# Design review: a minibinder for Streptomyces PqqD

The target is coenzyme PQQ synthesis protein D (PqqD) from Streptomyces: MAFRLHRHVTAVTTDTGMVILDERTGGYFELNGTGSATLTALLNGASQEEAVHRLTAGTDATPAQAAADVNAFLADLARRGLGSLA

The starting design is a 91-residue minibinder: MSEKEQKIAEKKVKLYMAANRVVEEGGEPETMRRILLKTMKENGEEVKANPELAGDYAELLDSFEEFMIRMFSKYSDEVKEIMEEGRKFSQ

A model of the two together, with the target as the first chain:
Amino acid sequence: MAFRLHRHVTAVTTDTGMVILDERTGGYFELNGTGSATLTALLNGASQEEAVHRLTAGTDATPAQAAADVNAFLADLARRGLGSLA
Amino acid sequence: MSEKEQKIAEKKVKLYMAANRVVEEGGEPETMRRILLKTMKENGEEVKANPELAGDYAELLDSFEEFMIRMFSKYSDEVKEIMEEGRKFSQ
Repeated sequence: MAFRLHRHVTAVTTDTGMVILDERTGGYFELNGTGSATLTALLNGASQEEAVHRLTAGTDATPAQAAADVNAFLADLARRGLGSLA
Repeated sequence: MSEKEQKIAEKKVKLYMAANRVVEEGGEPETMRRILLKTMKENGEEVKANPELAGDYAELLDSFEEFMIRMFSKYSDEVKEIMEEGRKFSQ
């Protein structure tokens, strides 16, 4: 299960994390810290399970909480029209 | 992503964030002029200092103008005037 940004979407690393820009609508979504690292891993081919492991290693979250957080995060990106599960 | 591609992408983000600010503040041509020209001035100063960016930045401004006309279609003439003025900052 891989996540992909849509063709019209640009991800840009910033001083504070990452900006994900939809060039068709002008909408954008700012990420910091954990969100930036999670998305970067997924875009580089990490599985959702690998992203969950990275998230649990860096936080106090249980694997179940981390999986829910990753799922909610990806669902939010999809809801905003920024990407989809491939 | 190359250093040049990253620099252009950063300027793109600044332009689109400025456009979102225009919408948040009501989308009127006066607001549009104030916010967009400030952003294009800042970007343009960086492009003048880095002339190797000029071509890609000009293409970015062309694409951004098309977006702005779609977003603010009833003010398309005002958008064109603002973009013409803003392009001068990078020339």

The site comprises the target's strand residues Val12, Thr13, Val19, Leu21, Asp22, Gly26, Gly27 and Tyr28, and a loop of Glu23, Arg24 and Thr25. Binder helix 1 lies across the strands, while helix 3 meets the loop. All structures here are computed, and all outcomes are estimated from their interfaces rather than measured.

## K12Y

Predicted binding is much weaker with K12Y than with the starting design, which remains the baseline. Binder Lys12, on helix 1, rests against target Leu21 and forms a salt bridge with Glu23. Tyrosine cannot supply that charge, a plausible cause, although the candidate has no reliable pose to inspect.

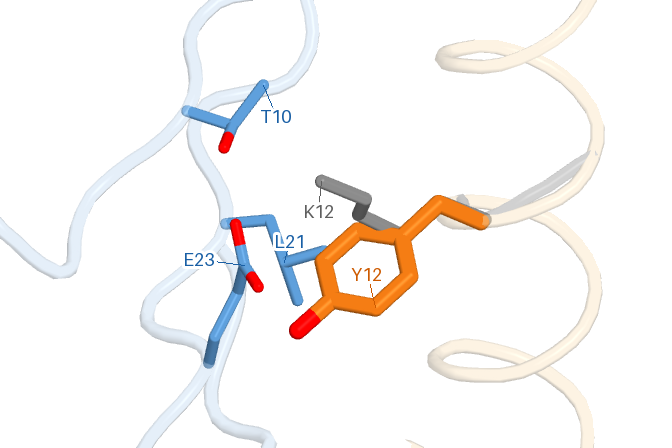
K12Y is overlaid on the baseline pose near target Thr10, Leu21 and Glu23, with the old side chain gray, the new one orange and target residues blue. Each close-up shows one of several predicted models, with close polar atoms joined by dashes; the discussion ignores those that don't recur across predictions.

## M71N

M71N leaves modelled binding about where it was and is not kept. Binder Met71, on helix 3, only grazes target Thr25, so there seems little to lose when asparagine makes no lasting contact. Elsewhere, binder Val13 picks up target Leu21, without evident benefit.

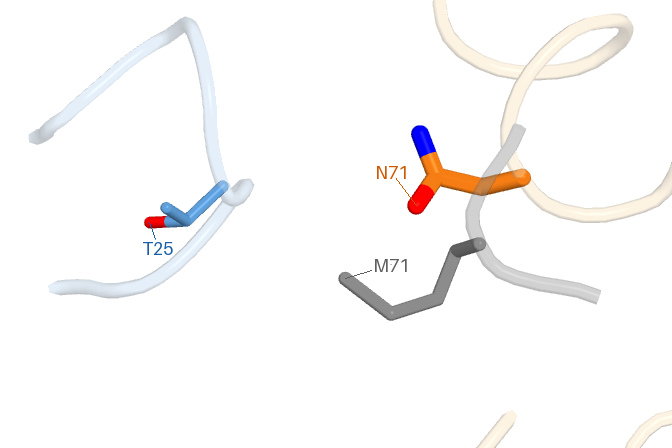
M71N is shown beside target Thr25.

## V22I

V22I does essentially nothing to predicted binding, and the baseline stands. Neither valine nor the larger isoleucine engages the target consistently from this helix 1 position.

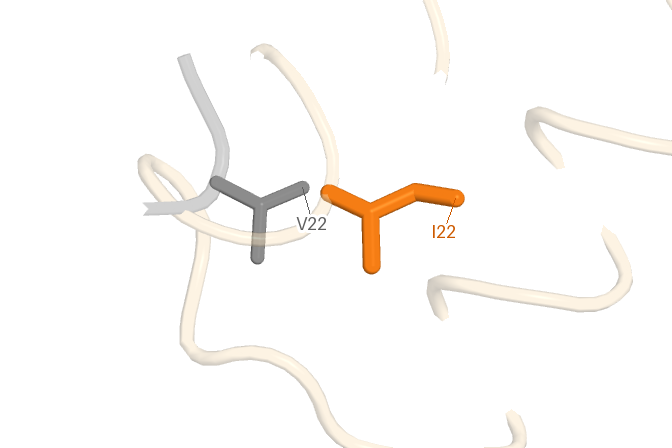
V22I is shown with no target residue near enough to draw.

## F67M and M71K

With F67M and M71K together on helix 3, computed binding improves, and the pair enters the baseline. Binder Met67 covers target Thr25 and Gly26 as phenylalanine did. Binder Lys71 turns a glancing contact into a hydrogen bond with the Thr25 backbone, while binder Asn20 loses its bond to the Gly26 backbone.

Lysine's long, flexible chain may deliver a donor where the shorter asparagine could not. Neither mutation is tested alone, however, so the credit belongs to the pair.

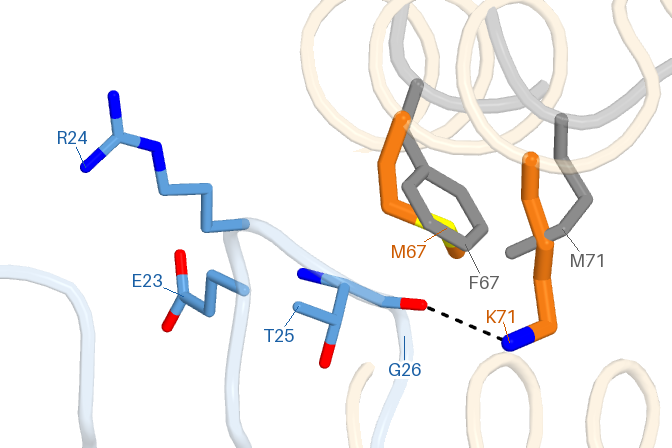
F67M and M71K are shown with target Glu23, Arg24, Thr25 and Gly26.

## K11L

K11L moves expected binding neither up nor down to any real degree and is not carried forward. Although binder position 11 adjoins the salt-bridging Lys12, neither lysine nor leucine there holds a target contact.

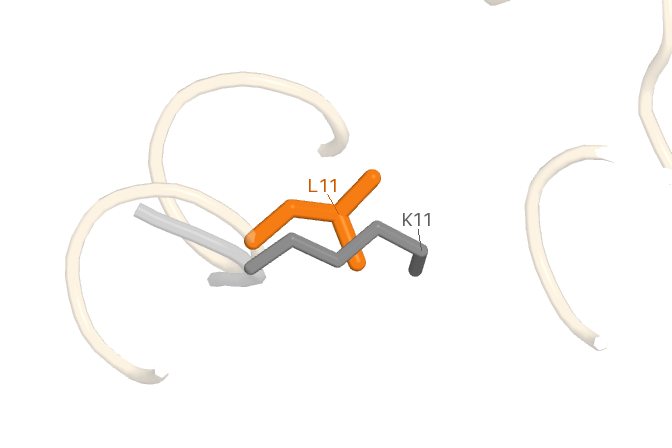
K11L is shown without target residues, as none lies close by.

## V13L and N20R

The effect of V13L with N20R is a large drop in predicted binding, so both helix 1 mutations are discarded. Binder Leu13 still touches target Val12 and Val19. Binder Arg20 lies against target Tyr28 and hydrogen-bonds to it, where asparagine only brushed it.

Elsewhere, binder Ala9 loses target Val12, and binder Met67 loses target Thr25. The larger side chains may shift how the binder sits, though their separate effects are unknown.

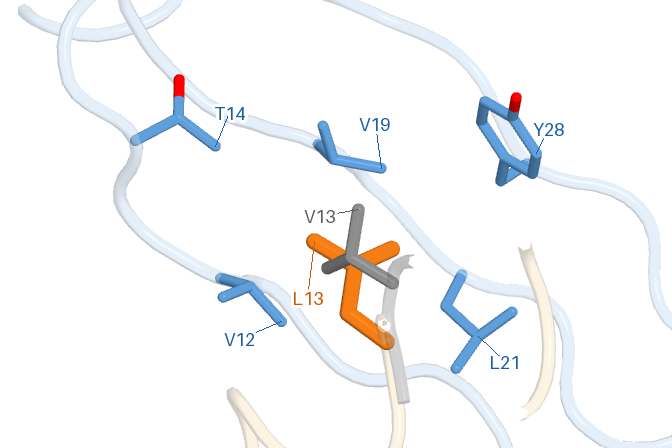
V13L is shown among target Val12, Thr14, Val19, Leu21 and Tyr28.

## V13D

Modelled binding is far weaker with V13D, and valine stays. Binder Val13 sits against the hydrophobic target residues Val12 and Val19, whereas the aspartate candidate cannot be placed with confidence. Burying a carboxylate there probably strips away its water without offering a compensating partner.

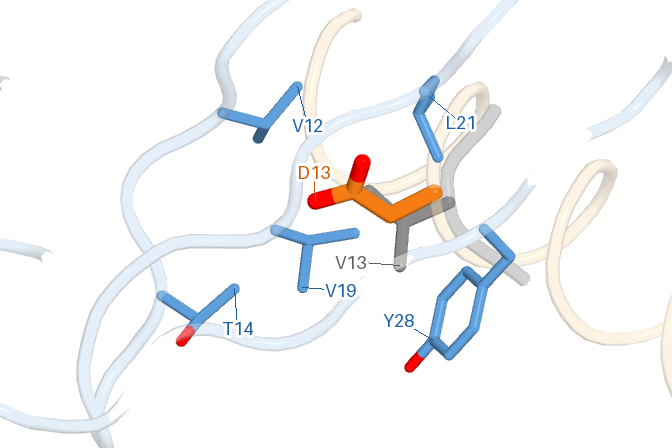
V13D is superimposed on the baseline pose with target Val12, Thr14, Val19, Leu21 and Tyr28.

## R70L

R70L pushes predicted binding down and is dropped. From helix 3, binder Arg70 hydrogen-bonds to the backbone of target Glu23 and Arg24. Leucine has no side-chain donor and keeps no regular contact, which likely explains the decline. Binder Asn20 regains its bond to the target Gly26 backbone, but this does not make up the difference.

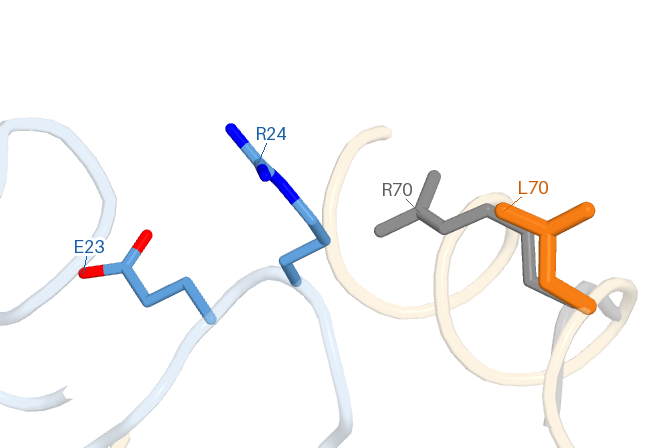
R70L is shown next to target Glu23 and Arg24.

## M17Y

M17Y improves computed binding and joins F67M and M71K in the baseline. Both methionine and tyrosine at this helix 1 position lie against target Tyr28, so no new partner explains the gain. An aromatic ring may simply offer Tyr28 a broader, more rigid surface.

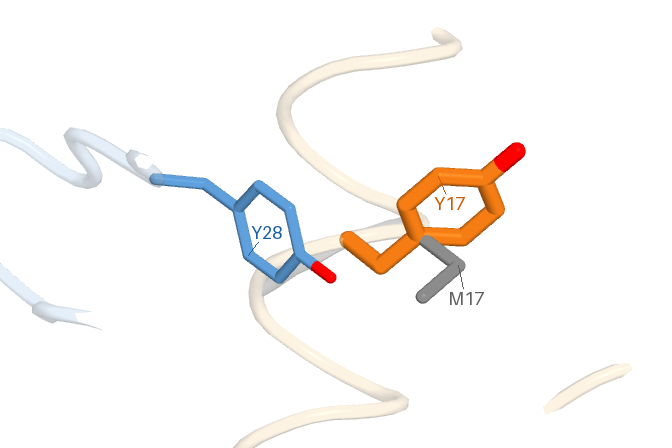
M17Y is shown with target Tyr28.

## Y16N

With Y16N, predicted binding weakens sharply, and the baseline holds. Binder Tyr16, on helix 1, spans target Leu21, Glu23 and Gly26; the asparagine candidate has no dependable bound arrangement. Glycine leaves room for a ring to approach closely, and a small polar amide probably cannot cover the same surface.

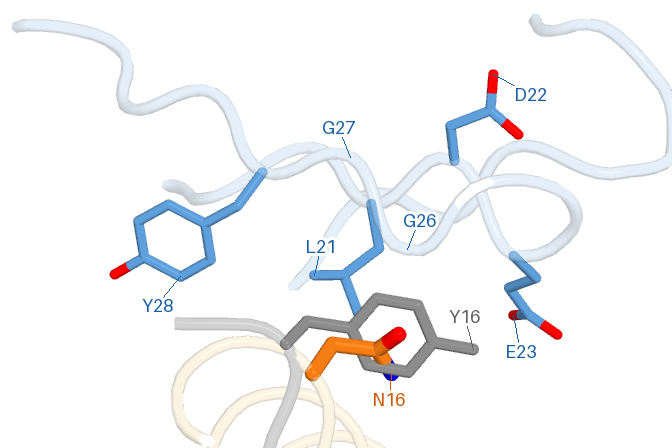
Y16N is shown with target Leu21, Asp22, Glu23, Gly26, Gly27 and Tyr28.

## K12V and Y16L

K12V with Y16L drives expected binding far down, and neither is kept. Binder Lys12 and Tyr16 both meet target Leu21 and Glu23, and their replacements offer neither a charge nor a ring. The resulting pose is uncertain. Hydrophobic character alone appears insufficient, although either mutation could dominate the loss.

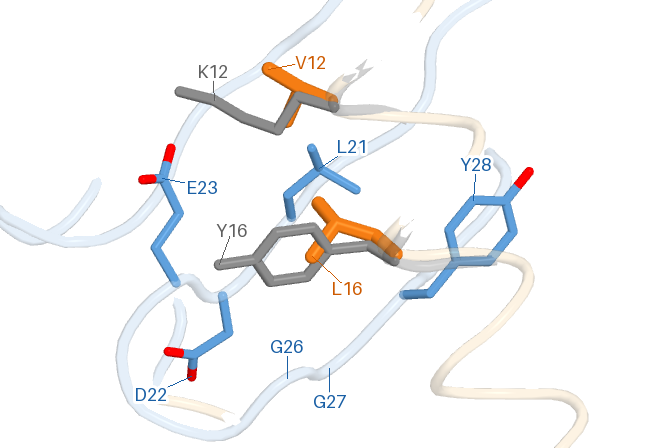
K12V and Y16L are laid onto the baseline pose beside target Leu21, Asp22, Glu23, Gly26, Gly27 and Tyr28.

## M67R

M67R greatly reduces modelled binding, so methionine remains. Binder Arg67 exchanges methionine's packing against target Thr25 and Gly26 for hydrogen bonds to the Glu23 and Thr25 backbone. Meanwhile, binder Arg70 and Lys71 lose their bonds to target Arg24 and Thr25, respectively. Another positive side chain may repel these neighbours or compete with them for the same short loop.

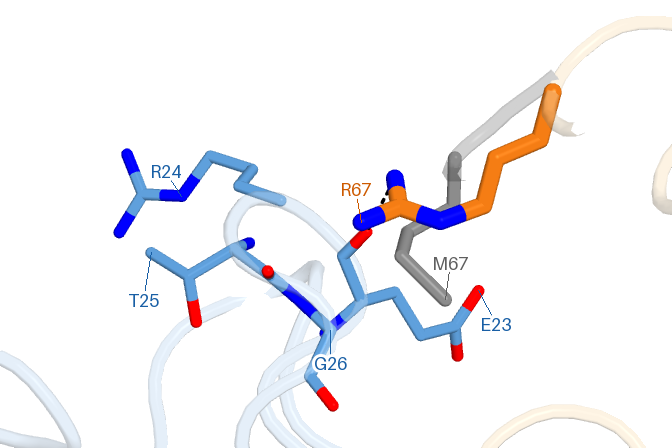
M67R is shown alongside target Glu23, Arg24, Thr25 and Gly26.

## Q6S

Predicted binding is about unchanged with Q6S, and the baseline keeps glutamine. Binder Gln6, early in helix 1, hydrogen-bonds to the target Thr13 backbone, while the shorter serine makes no persistent contact. That bond apparently contributes little, perhaps because water replaces it readily.

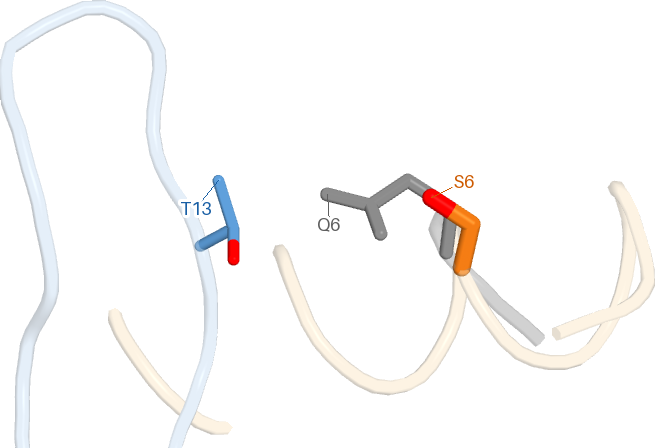
Q6S is shown near target Thr13.

## Y17F and K71F

Together, Y17F and K71F send computed binding steeply down, and both are set aside. Binder position 17, previously against target Tyr28, keeps its ring but loses the hydroxyl. Binder position 71 loses the amine that bonded to the target Thr25 backbone. The latter is the larger chemical change, but without a trustworthy pose or separate candidates, the cause stays unresolved.

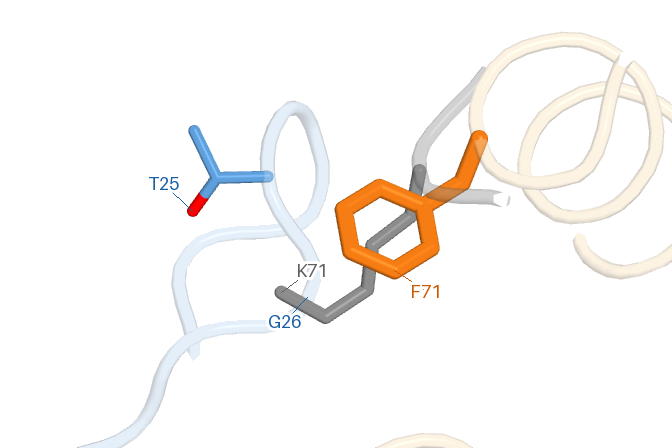
K71F is shown beside target Thr25 and Gly26.

## K71R

K71R has essentially no effect on predicted binding, and lysine stays. Binder Arg71 preserves the bond to the target Thr25 backbone and adds both a backbone bond and packing at Gly26. Either long, positive donor seems to serve, and the added contacts bring no clear advantage.

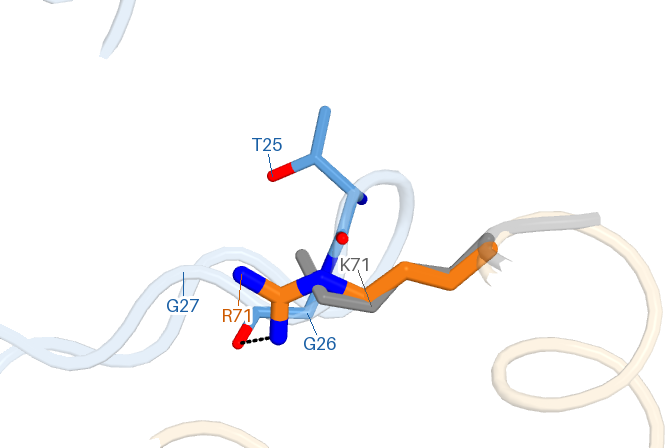
K71R is shown with target Thr25, Gly26 and Gly27.

## Y16L and R70P

Expected binding is far weaker with Y16L and R70P, and the baseline is retained. The binder gives up the ring that covered target Leu21, Glu23 and Gly26, along with the side chain that bonded to the Arg24 backbone. Proline may also distort helix 3. No convincing pose emerges, and these effects cannot be separated.

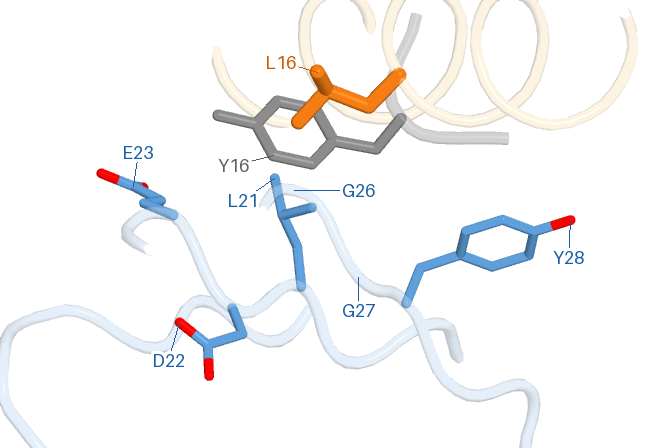
Y16L is shown among target Leu21, Asp22, Glu23, Gly26, Gly27 and Tyr28.

## The resulting design: M17Y, F67M and M71K

The best design overall has this sequence: MSEKEQKIAEKKVKLYYAANRVVEEGGEPETMRRILLKTMKENGEEVKANPELAGDYAELLDSFEEMMIRKFSKYSDEVKEIMEEGRKFSQ

It is predicted to bind far better than the starting design, and its interface is modelled with confidence.

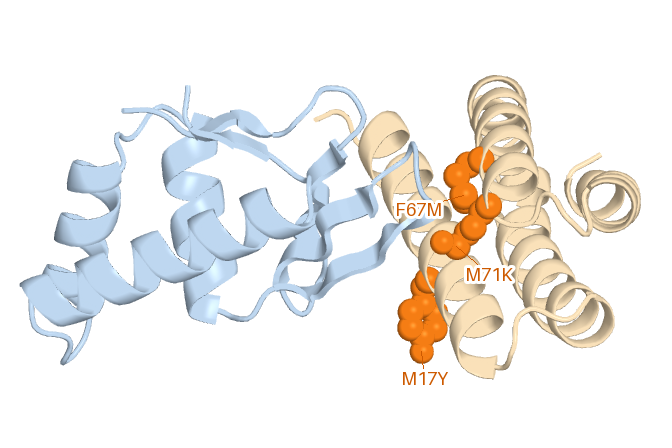
The final complex shows the target in pale blue and the binder in pale orange, with the M17Y, F67M and M71K side chains as orange spheres.

## What this target wants from a binder

On binder helix 1, the predictions favor compact, hydrophobic Val13 against target Val12, Val19 and Tyr28. They also favor positive Lys12 beside target Glu23, aromatic Tyr16 over target Leu21 and Gly26, and tyrosine rather than methionine at position 17, against target Tyr28.

On helix 3, they favor an uncharged, hydrophobic residue such as Met67 over target Thr25 and Gly26. Long hydrogen-bond donors suit the target's loop backbone: arginine at binder position 70, and lysine or arginine at 71.

Binder positions 6, 11 and 22 tolerate the substitutions tried. The predictions argue against aspartate at 13, arginine at 67, the bulkier pairing of Leu13 with Arg20, and removing the charge at 12, the ring at 16 or the donor at 70. A new hydrogen bond is best judged alongside the existing contacts it displaces.